# Designing a minibinder against holo-[acyl-carrier-protein] synthase

The target is bacterial holo-[acyl-carrier-protein] synthase.

Target sequence: MKITGLGTDIVEVERIAEFAKNSAALERVFSKTELEYCLNKKNKYEHLAVRFAAKEAVYKALPFGGVALKDIEVSNLSDGSPQVTVNDKRAETFKINISLSHTKNYATAVALVTEYEDNK

Starting binder, 81 residues: SLLEKRFEELYKFVVENYEKKSKEDLRNKAFEFVEQRMQEPGMFDTYYFLDMMTFVGDFDFENASLDEIKDFLYDLYKKLQ

Predicted structure:
Amino acid sequence: MKITGLGTDIVEVERIAEFAKNSAALERVFSKTELEYCLNKKNKYEHLAVRFAAKEAVYKALPFGGVALKDIEVSNLSDGSPQVTVNDKRAETFKINISLSHTKNYATAVALVTEYEDNK
Amino acid sequence: SLLEKRFEELYKFVVENYEKKSKEDLRNKAFEFVEQRMQEPGMFDTYYFLDMMTFVGDFDFENASLDEIKDFLYDLYKKLQ
Repeated sequence: MKITGLGTDIVEVERIAEFAKNSAALERVFSKTELEYCLNKKNKYEHLAVRFAAKEAVYKALPFGGVALKDIEVSNLSDGSPQVTVNDKRAETFKINISLSHTKNYATAVALVTEYEDNK
Repeated sequence: SLLEKRFEELYKFVVENYEKKSKEDLRNKAFEFVEQRMQEPGMFDTYYFLDMMTFVGDFDFENASLDEIKDFLYDLYKKLQ
């Protein structure tokens, strides 16, 4: 397994809360599924902020550009653990792992992009 | 420049489609313009991205005349230089 990228990001929860006041801009960054999940949560802006940090971390870690943040989709497994799906065919050969953390004031994410090594 | 070429394409799209496309479609093209700029090497900045996306989202495409949209597009272009 070969590491091809590592990304990190940190964002203020309050800045995301302010951004979220504009529904058109919010819907451009987050998928409908992400918004449905986050806006139903008690601490909705913390959930949005960690997803934004995750999207940015993944974007920085990818070995290619031109991926819209909306297409870097963050979801939760049944046990609550986060996962990411990148809606771009170029991502199909990579495994992407994320780790998220937040306080009420800050959200941060780390993204690790790995690829299976060829026998050469 | 790449920014200038994309601006010319955005401007042309808006003028040609002002009466044919929804105002949402016009706004989405402006969002795309911002996104493409921020994806260029060395242009990335998280809070600048959020500011520029808010700028596009705040503009009242729904009630704007074509002339007002043209003025907005020039303002957007200027901010992204």

Every structure and every change in binding described here is predicted by computation, not measured.

## E32K, E35R and D58R

Swapping in E32K, E35R and D58R is predicted to leave a much weaker binder than the parent, here the starting design. On helix 2, binder E35 forms a salt bridge with target R28, whereas R35 turns to target G66 and A68, and K32 finds no lasting partner. On helix 3, R58 loses the hydrogen bond to target N22. Replacing acids with bases near a target arginine is probably costly.

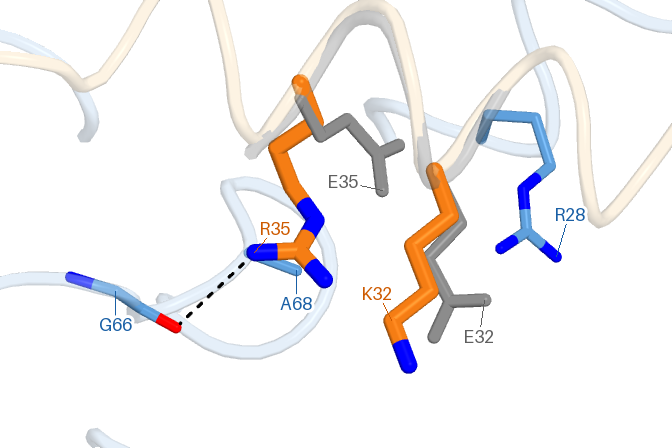
Binder E35R and E32K with target R28, G66 and A68; in close-ups, old side chains are gray, new ones orange and target residues blue. Only one of the repeated predictions is pictured each time, with dashes for its possible hydrogen bonds; the text goes by what most predictions agree on, which may be fewer bonds.

## E16D, M43Q and F44H

Introduced together, E16D, M43Q and F44H are a neutral change for predicted binding. Binder positions 16 and 43 stay off the target. In the binder's loop, F44 rests against target E56, and histidine keeps that contact while adding a hydrogen bond. An extra bond does not guarantee a gain, and the parent stays.

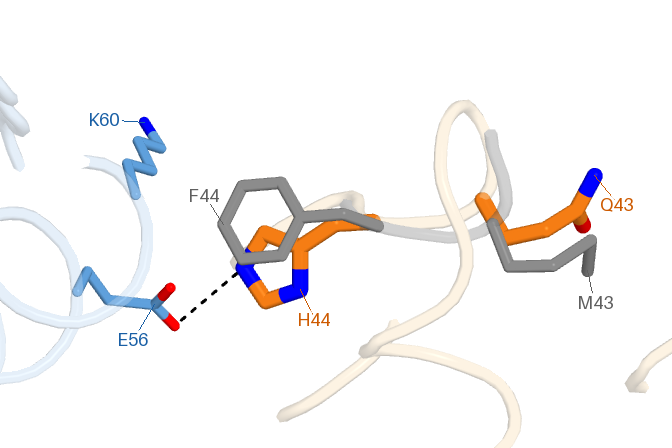
Binder F44H and M43Q with target E56 and K60.

## E35Y, M53Y and G57Y

With E35Y, M53Y and G57Y, modelled binding is likely far looser than the parent's. Y35 gives up the salt bridge to target R28 for contact with target Y59. On helix 3, Y53 leaves target F19 and reaches V29 and L69, while Y57 loses glycine's backbone bond to target N22. The binder shifts, pulling its F31 off target A24, A25 and R28. The added bulk seems not to fit the original arrangement.

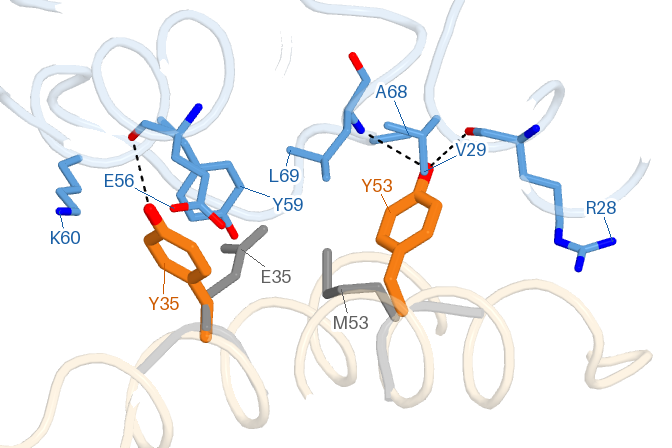
Binder M53Y and E35Y near target R28, V29, Y59 and L69, with the old binder laid onto the new pose.

## N28W, E32R and Y47E

For N28W, E32R and Y47E, predicted affinity is lower than the parent's. Binder W28 lies against target R28 and K70. On helix 3, E47 trades tyrosine's hydrogen bonds to target E12 for a salt bridge with target R15. However, binder R32 brings a positive charge close to target R28, and that repulsion may outweigh the new contacts.

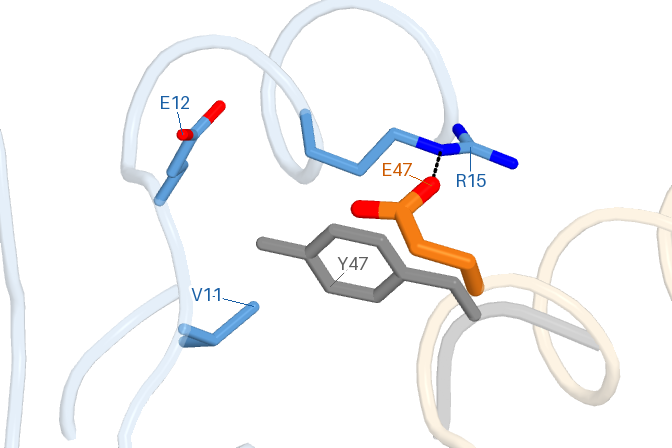
Binder Y47E with target V11, E12 and R15.

## M38F and F44Y

Swapping in M38F and F44Y should, by prediction, give a stronger binder. Tyrosine keeps the ring against target E56 and adds a hydroxyl that can donate a hydrogen bond to it. Position 38, on helix 2, has no persistent target contact before or after. The new bond is a plausible contributor, but histidine also bonded there without a net gain, and F38 could act indirectly. This variant becomes the parent.

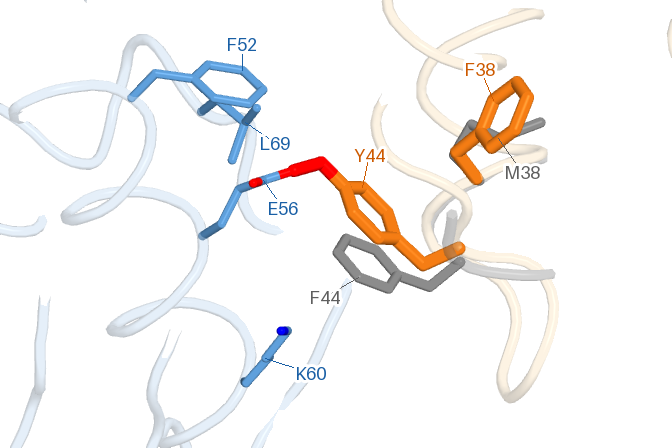
Binder F44Y and M38F with target F52, E56, K60 and L69.

## Q39S and K70E

Introduced into the new parent, Q39S and K70E are a setback for predicted binding. Binder Q39, on helix 2, lies against target Y59 and G66 and bonds to Y59 through its backbone, while the shorter serine only grazes Y59. Binder position 70, on helix 4, stays clear of the target. The lost contacts may matter, but their effect cannot be separated from the charge reversal.

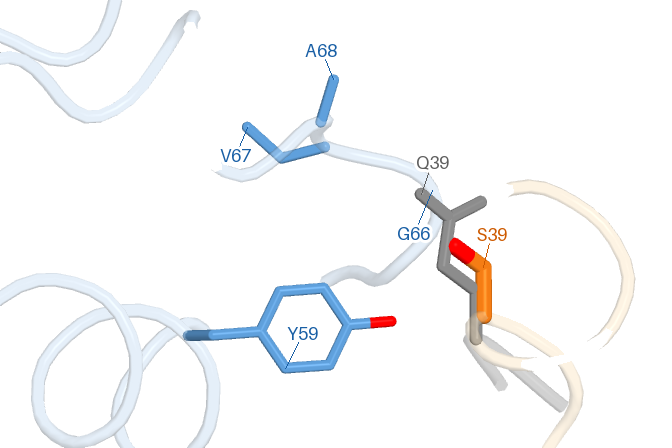
Binder Q39S with target Y59, G66, V67 and A68.

## F31I, Y47F and D58E

A binder carrying F31I, Y47F and D58E is expected to be far looser, and it cannot be placed reliably on the target. In the parent, F31 on helix 2 covers target A24, A25 and R28, Y47 bonds to the target E12 backbone, and D58 bonds to target N22. Losing the ring, removing the hydroxyl or lengthening the acid could each disturb the fit.

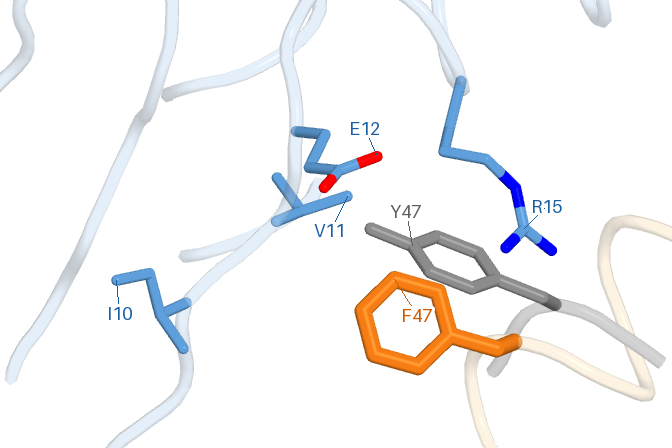
Binder Y47F with target I10, V11, E12 and R15.

## F31L, L50W and G57P

With F31L, L50W and G57P, computed affinity is much lower, and the binder's position is again uncertain. The parent's L50, on helix 3, nestles among target R15, F19 and F52, where tryptophan may be too large. Proline can disrupt the helix at position 57, and leucine lacks the flat face of F31. There are no reliable new contacts to distinguish these explanations.

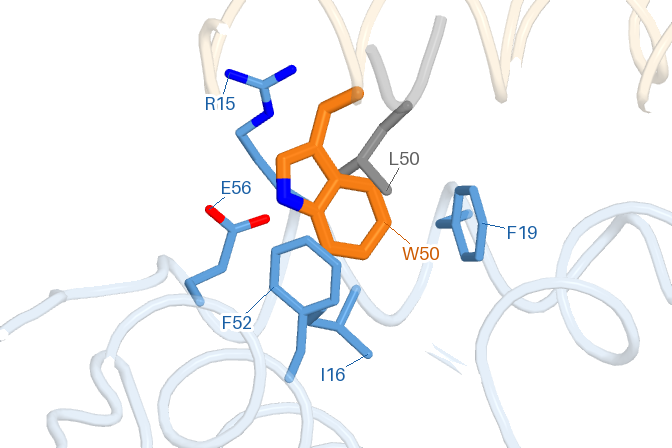
Binder L50W with target R15, I16, F19, F52 and E56.

## E35Y and T46D

Swapping in E35Y and T46D leaves a much weaker binder in the prediction. Binder T46, on helix 3, touches target F52 and hydrogen-bonds to target E56. Aspartate loses that bond and puts negative charge beside target D9 and E56, a likely source of repulsion. Y35 gains contacts with target R28, A68 and L69 but gives up the salt bridge.

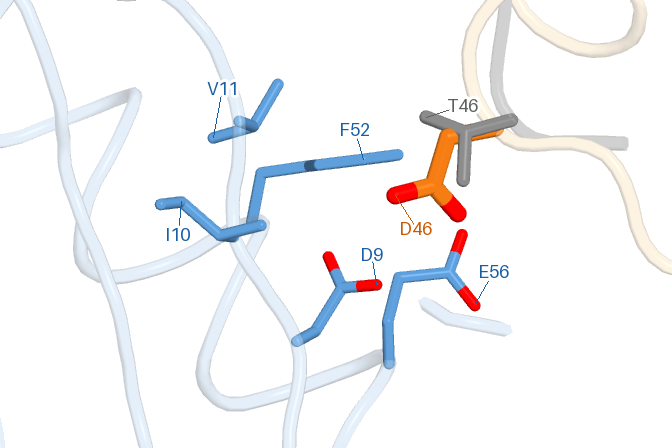
Binder T46D with target D9, V11, F52 and E56.

## Q39W, L50I and T54Y

Together, Q39W, L50I and T54Y are predicted to be neutral for binding. I50 keeps leucine's partners, W39 spreads over target Y59 and G66 through A68, and Y54 on helix 3 settles against target F19 and N22, which threonine only brushes. Meanwhile, binder F49 loses target V29, and hydrogen bonds to target Y59, R15 and N22 disappear. Gains and losses may cancel, and the parent stays.

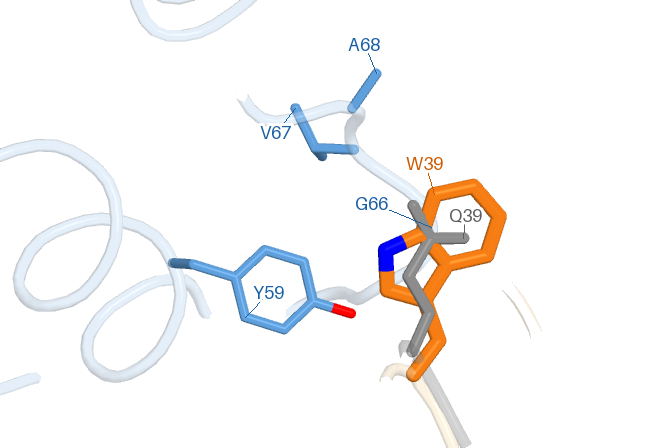
Binder Q39W with target Y59, G66, V67 and A68.

## N28Y, T46V and L50F

The N28Y, T46V and L50F variant is predicted to bind far more loosely, with no dependable placement. Valine resembles threonine in shape but lacks a hydroxyl to offer target E56. Tyrosine replaces binder N28, which bonds to target R28, and phenylalanine may crowd the site between target F19 and F52. Any of these could contribute.

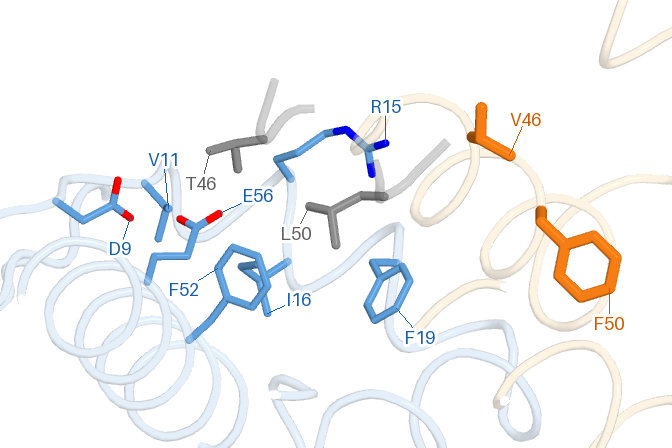
Binder T46V and L50F near target R15, F19, F52 and E56, with the variant laid onto the earlier design's pose.

## N28Q, Y47G and L50E

For N28Q, Y47G and L50E, modelled affinity is much lower, and no trustworthy complex emerges. L50E would put a charge against the rings of target F19 and F52. Glycine removes the side chain lying along target E12 and R15 and tends to destabilize helices. Both look more disruptive than lengthening the amide at binder position 28, though none is tested alone.

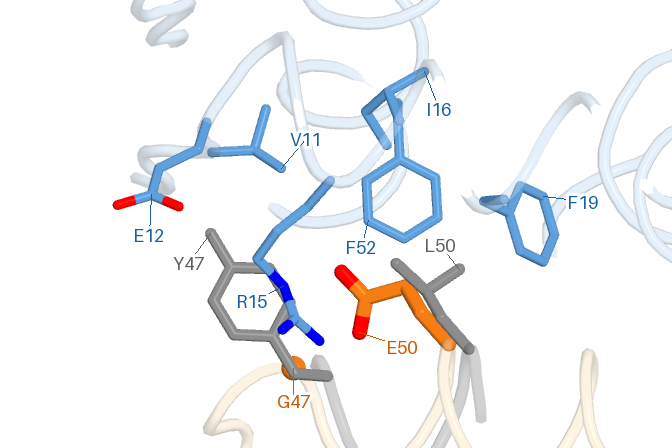
Binder L50E and Y47G with target E12, R15, F19 and F52.

## Q39S, Y44R and D58K

Swapping in Q39S, Y44R and D58K is expected to leave an equally good binder. R44 forms a salt bridge with target E56, but binder T46 loses its hold on that residue, and K58 gives up the bond to target N22. This time S39 hydrogen-bonds to target Y59, so the effect of serine here seems to depend on context. The parent is retained.

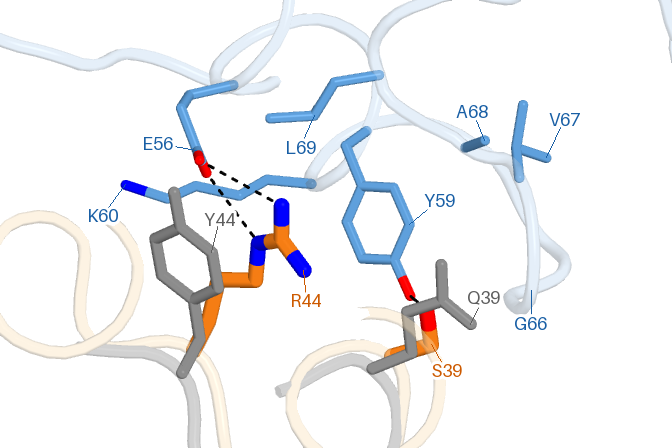
Binder Y44R and Q39S with target E56, Y59, K60 and G66.

## E35Q and Y44N

Introduced into this binder, E35Q and Y44N make little difference to predicted binding. Q35 exchanges the salt bridge to target R28 for contact with target A68 and a bond to the L69 backbone. Binder N44 and T46 both lose target E56, while binder N28 and Y47 gain contacts with target R28 and E12, respectively. Neither the bridge nor the tyrosine appears indispensable, but the parent stays.

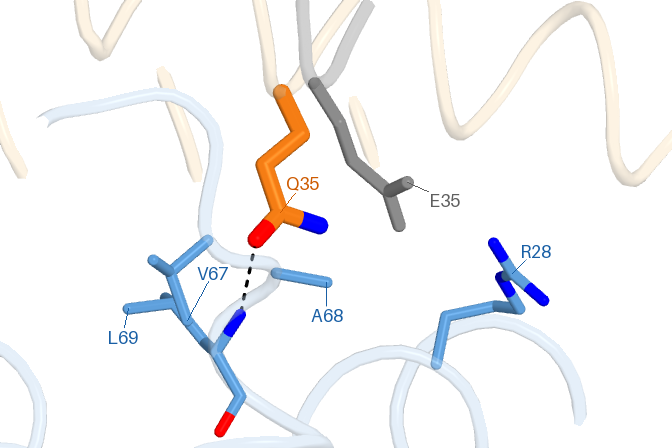
Binder E35Q with target R28, V67, A68 and L69.

## D51N, M53W and G57S

With D51N, M53W and G57S, all on helix 3, binding is predicted to be far looser, and the placement is unreliable. Asparagine lacks the charge behind D51's salt bridge with target R15. Tryptophan may overfill the space that flexible M53 occupies between target F19 and R28, and serine adds a side chain near target N22 and A24. Their separate effects are unknown.

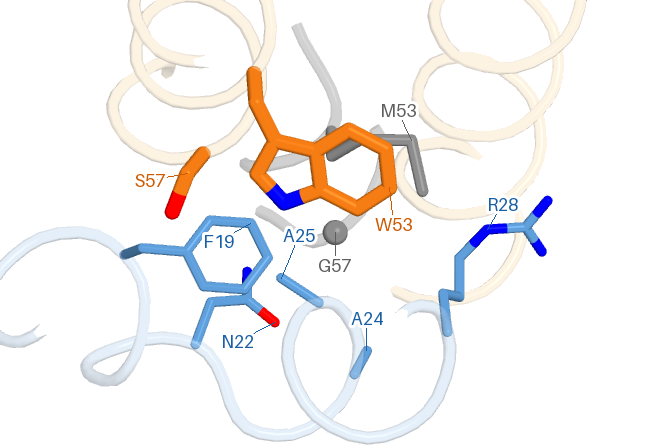
Binder M53W and G57S with target F19, N22, A24 and R28.

## N28D, E32D and T54L

For N28D, E32D and T54L, predicted affinity is higher. Both aspartates form salt bridges with target R28, where N28 offered a hydrogen bond and E32 only slight contact. L54 rests against target F19 and N22, which threonine scarcely reaches. Better charge pairing and added hydrophobic contact plausibly share the credit, and all three substitutions pass into the new parent.

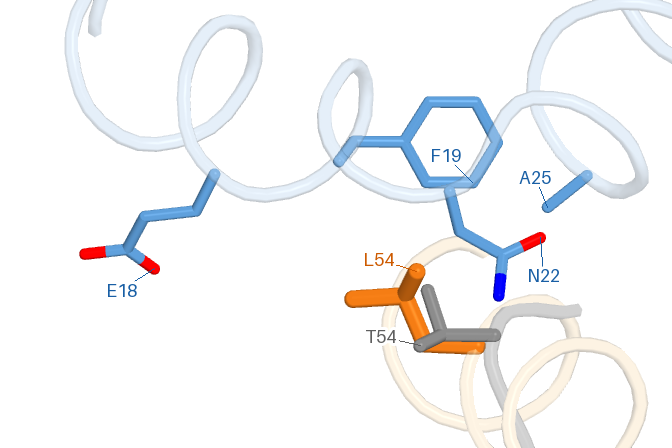
Binder T54L with target E18, F19, N22 and A25.

## D28S, Y47D and Y48K

Swapping in D28S, Y47D and Y48K gives a stronger binder in the prediction. D47 gives up tyrosine's contacts with target V11 and E12 but forms a salt bridge and a backbone hydrogen bond with target R15. S28 holds target R28 by a hydrogen bond instead of a salt bridge, and position 48 stays off the target. The R15 pairing may help, although E47 formed a similar bridge in a variant that fared worse. This variant becomes the parent.

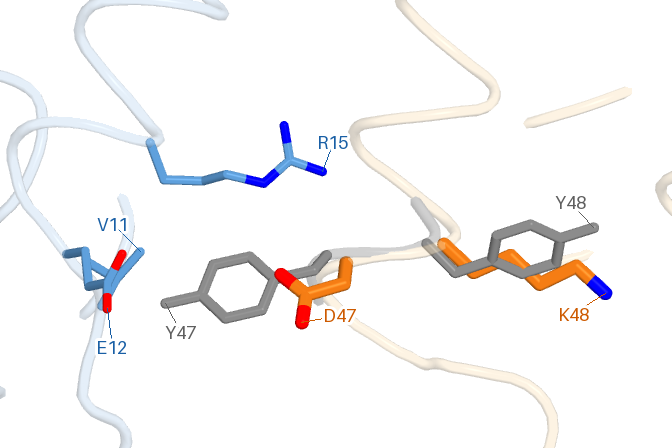
Binder Y47D and Y48K with target V11, E12 and R15.

## E35N and Y44F

Introduced together, E35N and Y44F are a setback for modelled binding. Short, neutral N35 hardly reaches target R28. F44 still touches target E56 and adds L69, but has no hydroxyl to bond with. E35Q with Y44N was tolerated, perhaps because glutamine found a replacement hydrogen bond, which N35 does not.

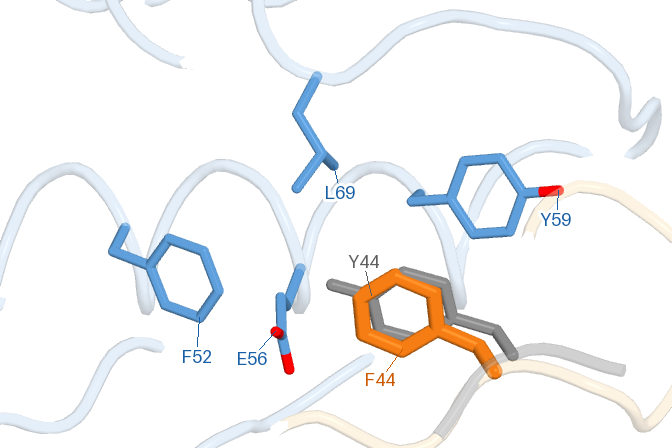
Binder Y44F with target F52, E56, Y59 and L69.

## R27E, F38A and L50A

The R27E, F38A and L50A variant is expected to bind far more loosely than the parent. Alanine at binder position 50 keeps target F52 but loses R15 and F19, probably leaving a gap. On helix 2, E27 gains a hydrogen bond to target N22. Position 38 only skims target Y59 either way, though removing its ring might affect the binder's own fold.

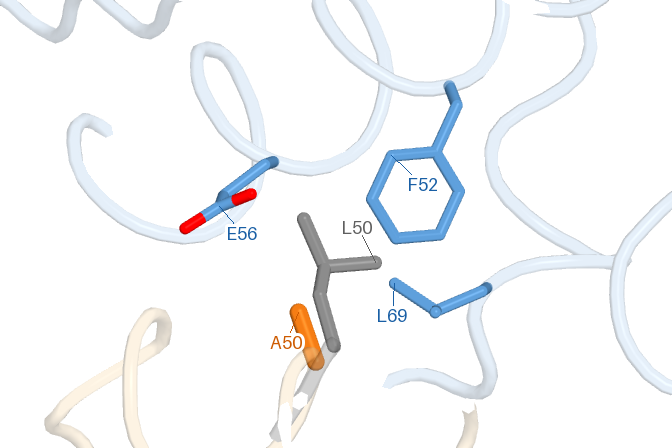
Binder L50A with target F52, E56 and L69, with the old binder laid onto the new pose.

## The resulting design

The best design is the variant made with D28S, Y47D and Y48K. Relative to the start it carries N28S, E32D, M38F, F44Y, Y47D, Y48K and T54L. Its predicted binding is far better, and its interface is modelled with confidence.

Final sequence: SLLEKRFEELYKFVVENYEKKSKEDLRSKAFDFVEQRFQEPGMYDTDKFLDMMLFVGDFDFENASLDEIKDFLYDLYKKLQ

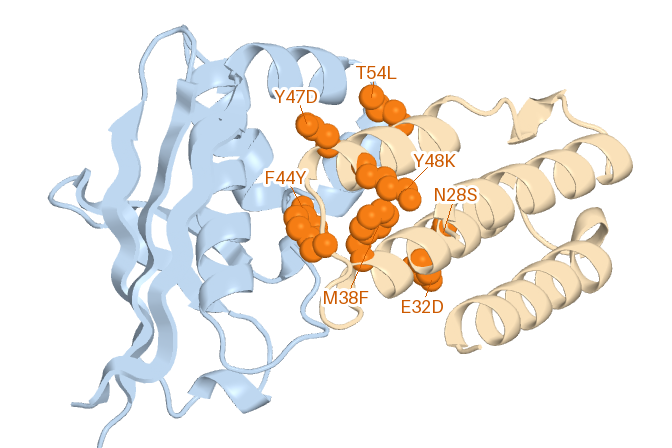
The whole final complex, with the target pale blue, the binder pale orange and side chains that differ from the start as orange spheres.

## What this target wants from a binder

The predictions favor a hydrophobic center on helix 3. Binder F49 meets target V29 and L69, while L50, M53 and L54 gather around target F19, with L50 also reaching F52. Position 50 seems to need a medium aliphatic side chain such as leucine or isoleucine. On helix 2, F31 covers target A24, A25 and R28.

Around this center, the predictions favor acids facing the target's arginines: binder D32 and E35 at R28, supported by a hydrogen bond from S28, and binder D47 and D51 at R15. Target E56 suits hydrogen-bond donors such as binder Y44 and T46. Binder positions 39, 44 and 58 tolerate some variety.

They argue against positive charge at binder position 32, an acid at 46, tyrosine at 35, aromatic bulk at 53, and aromatic, charged or very small residues at 50. Every variant replacing F31 or G57 also fares much worse. Because substitutions always come in groups, these preferences are inferences from combinations.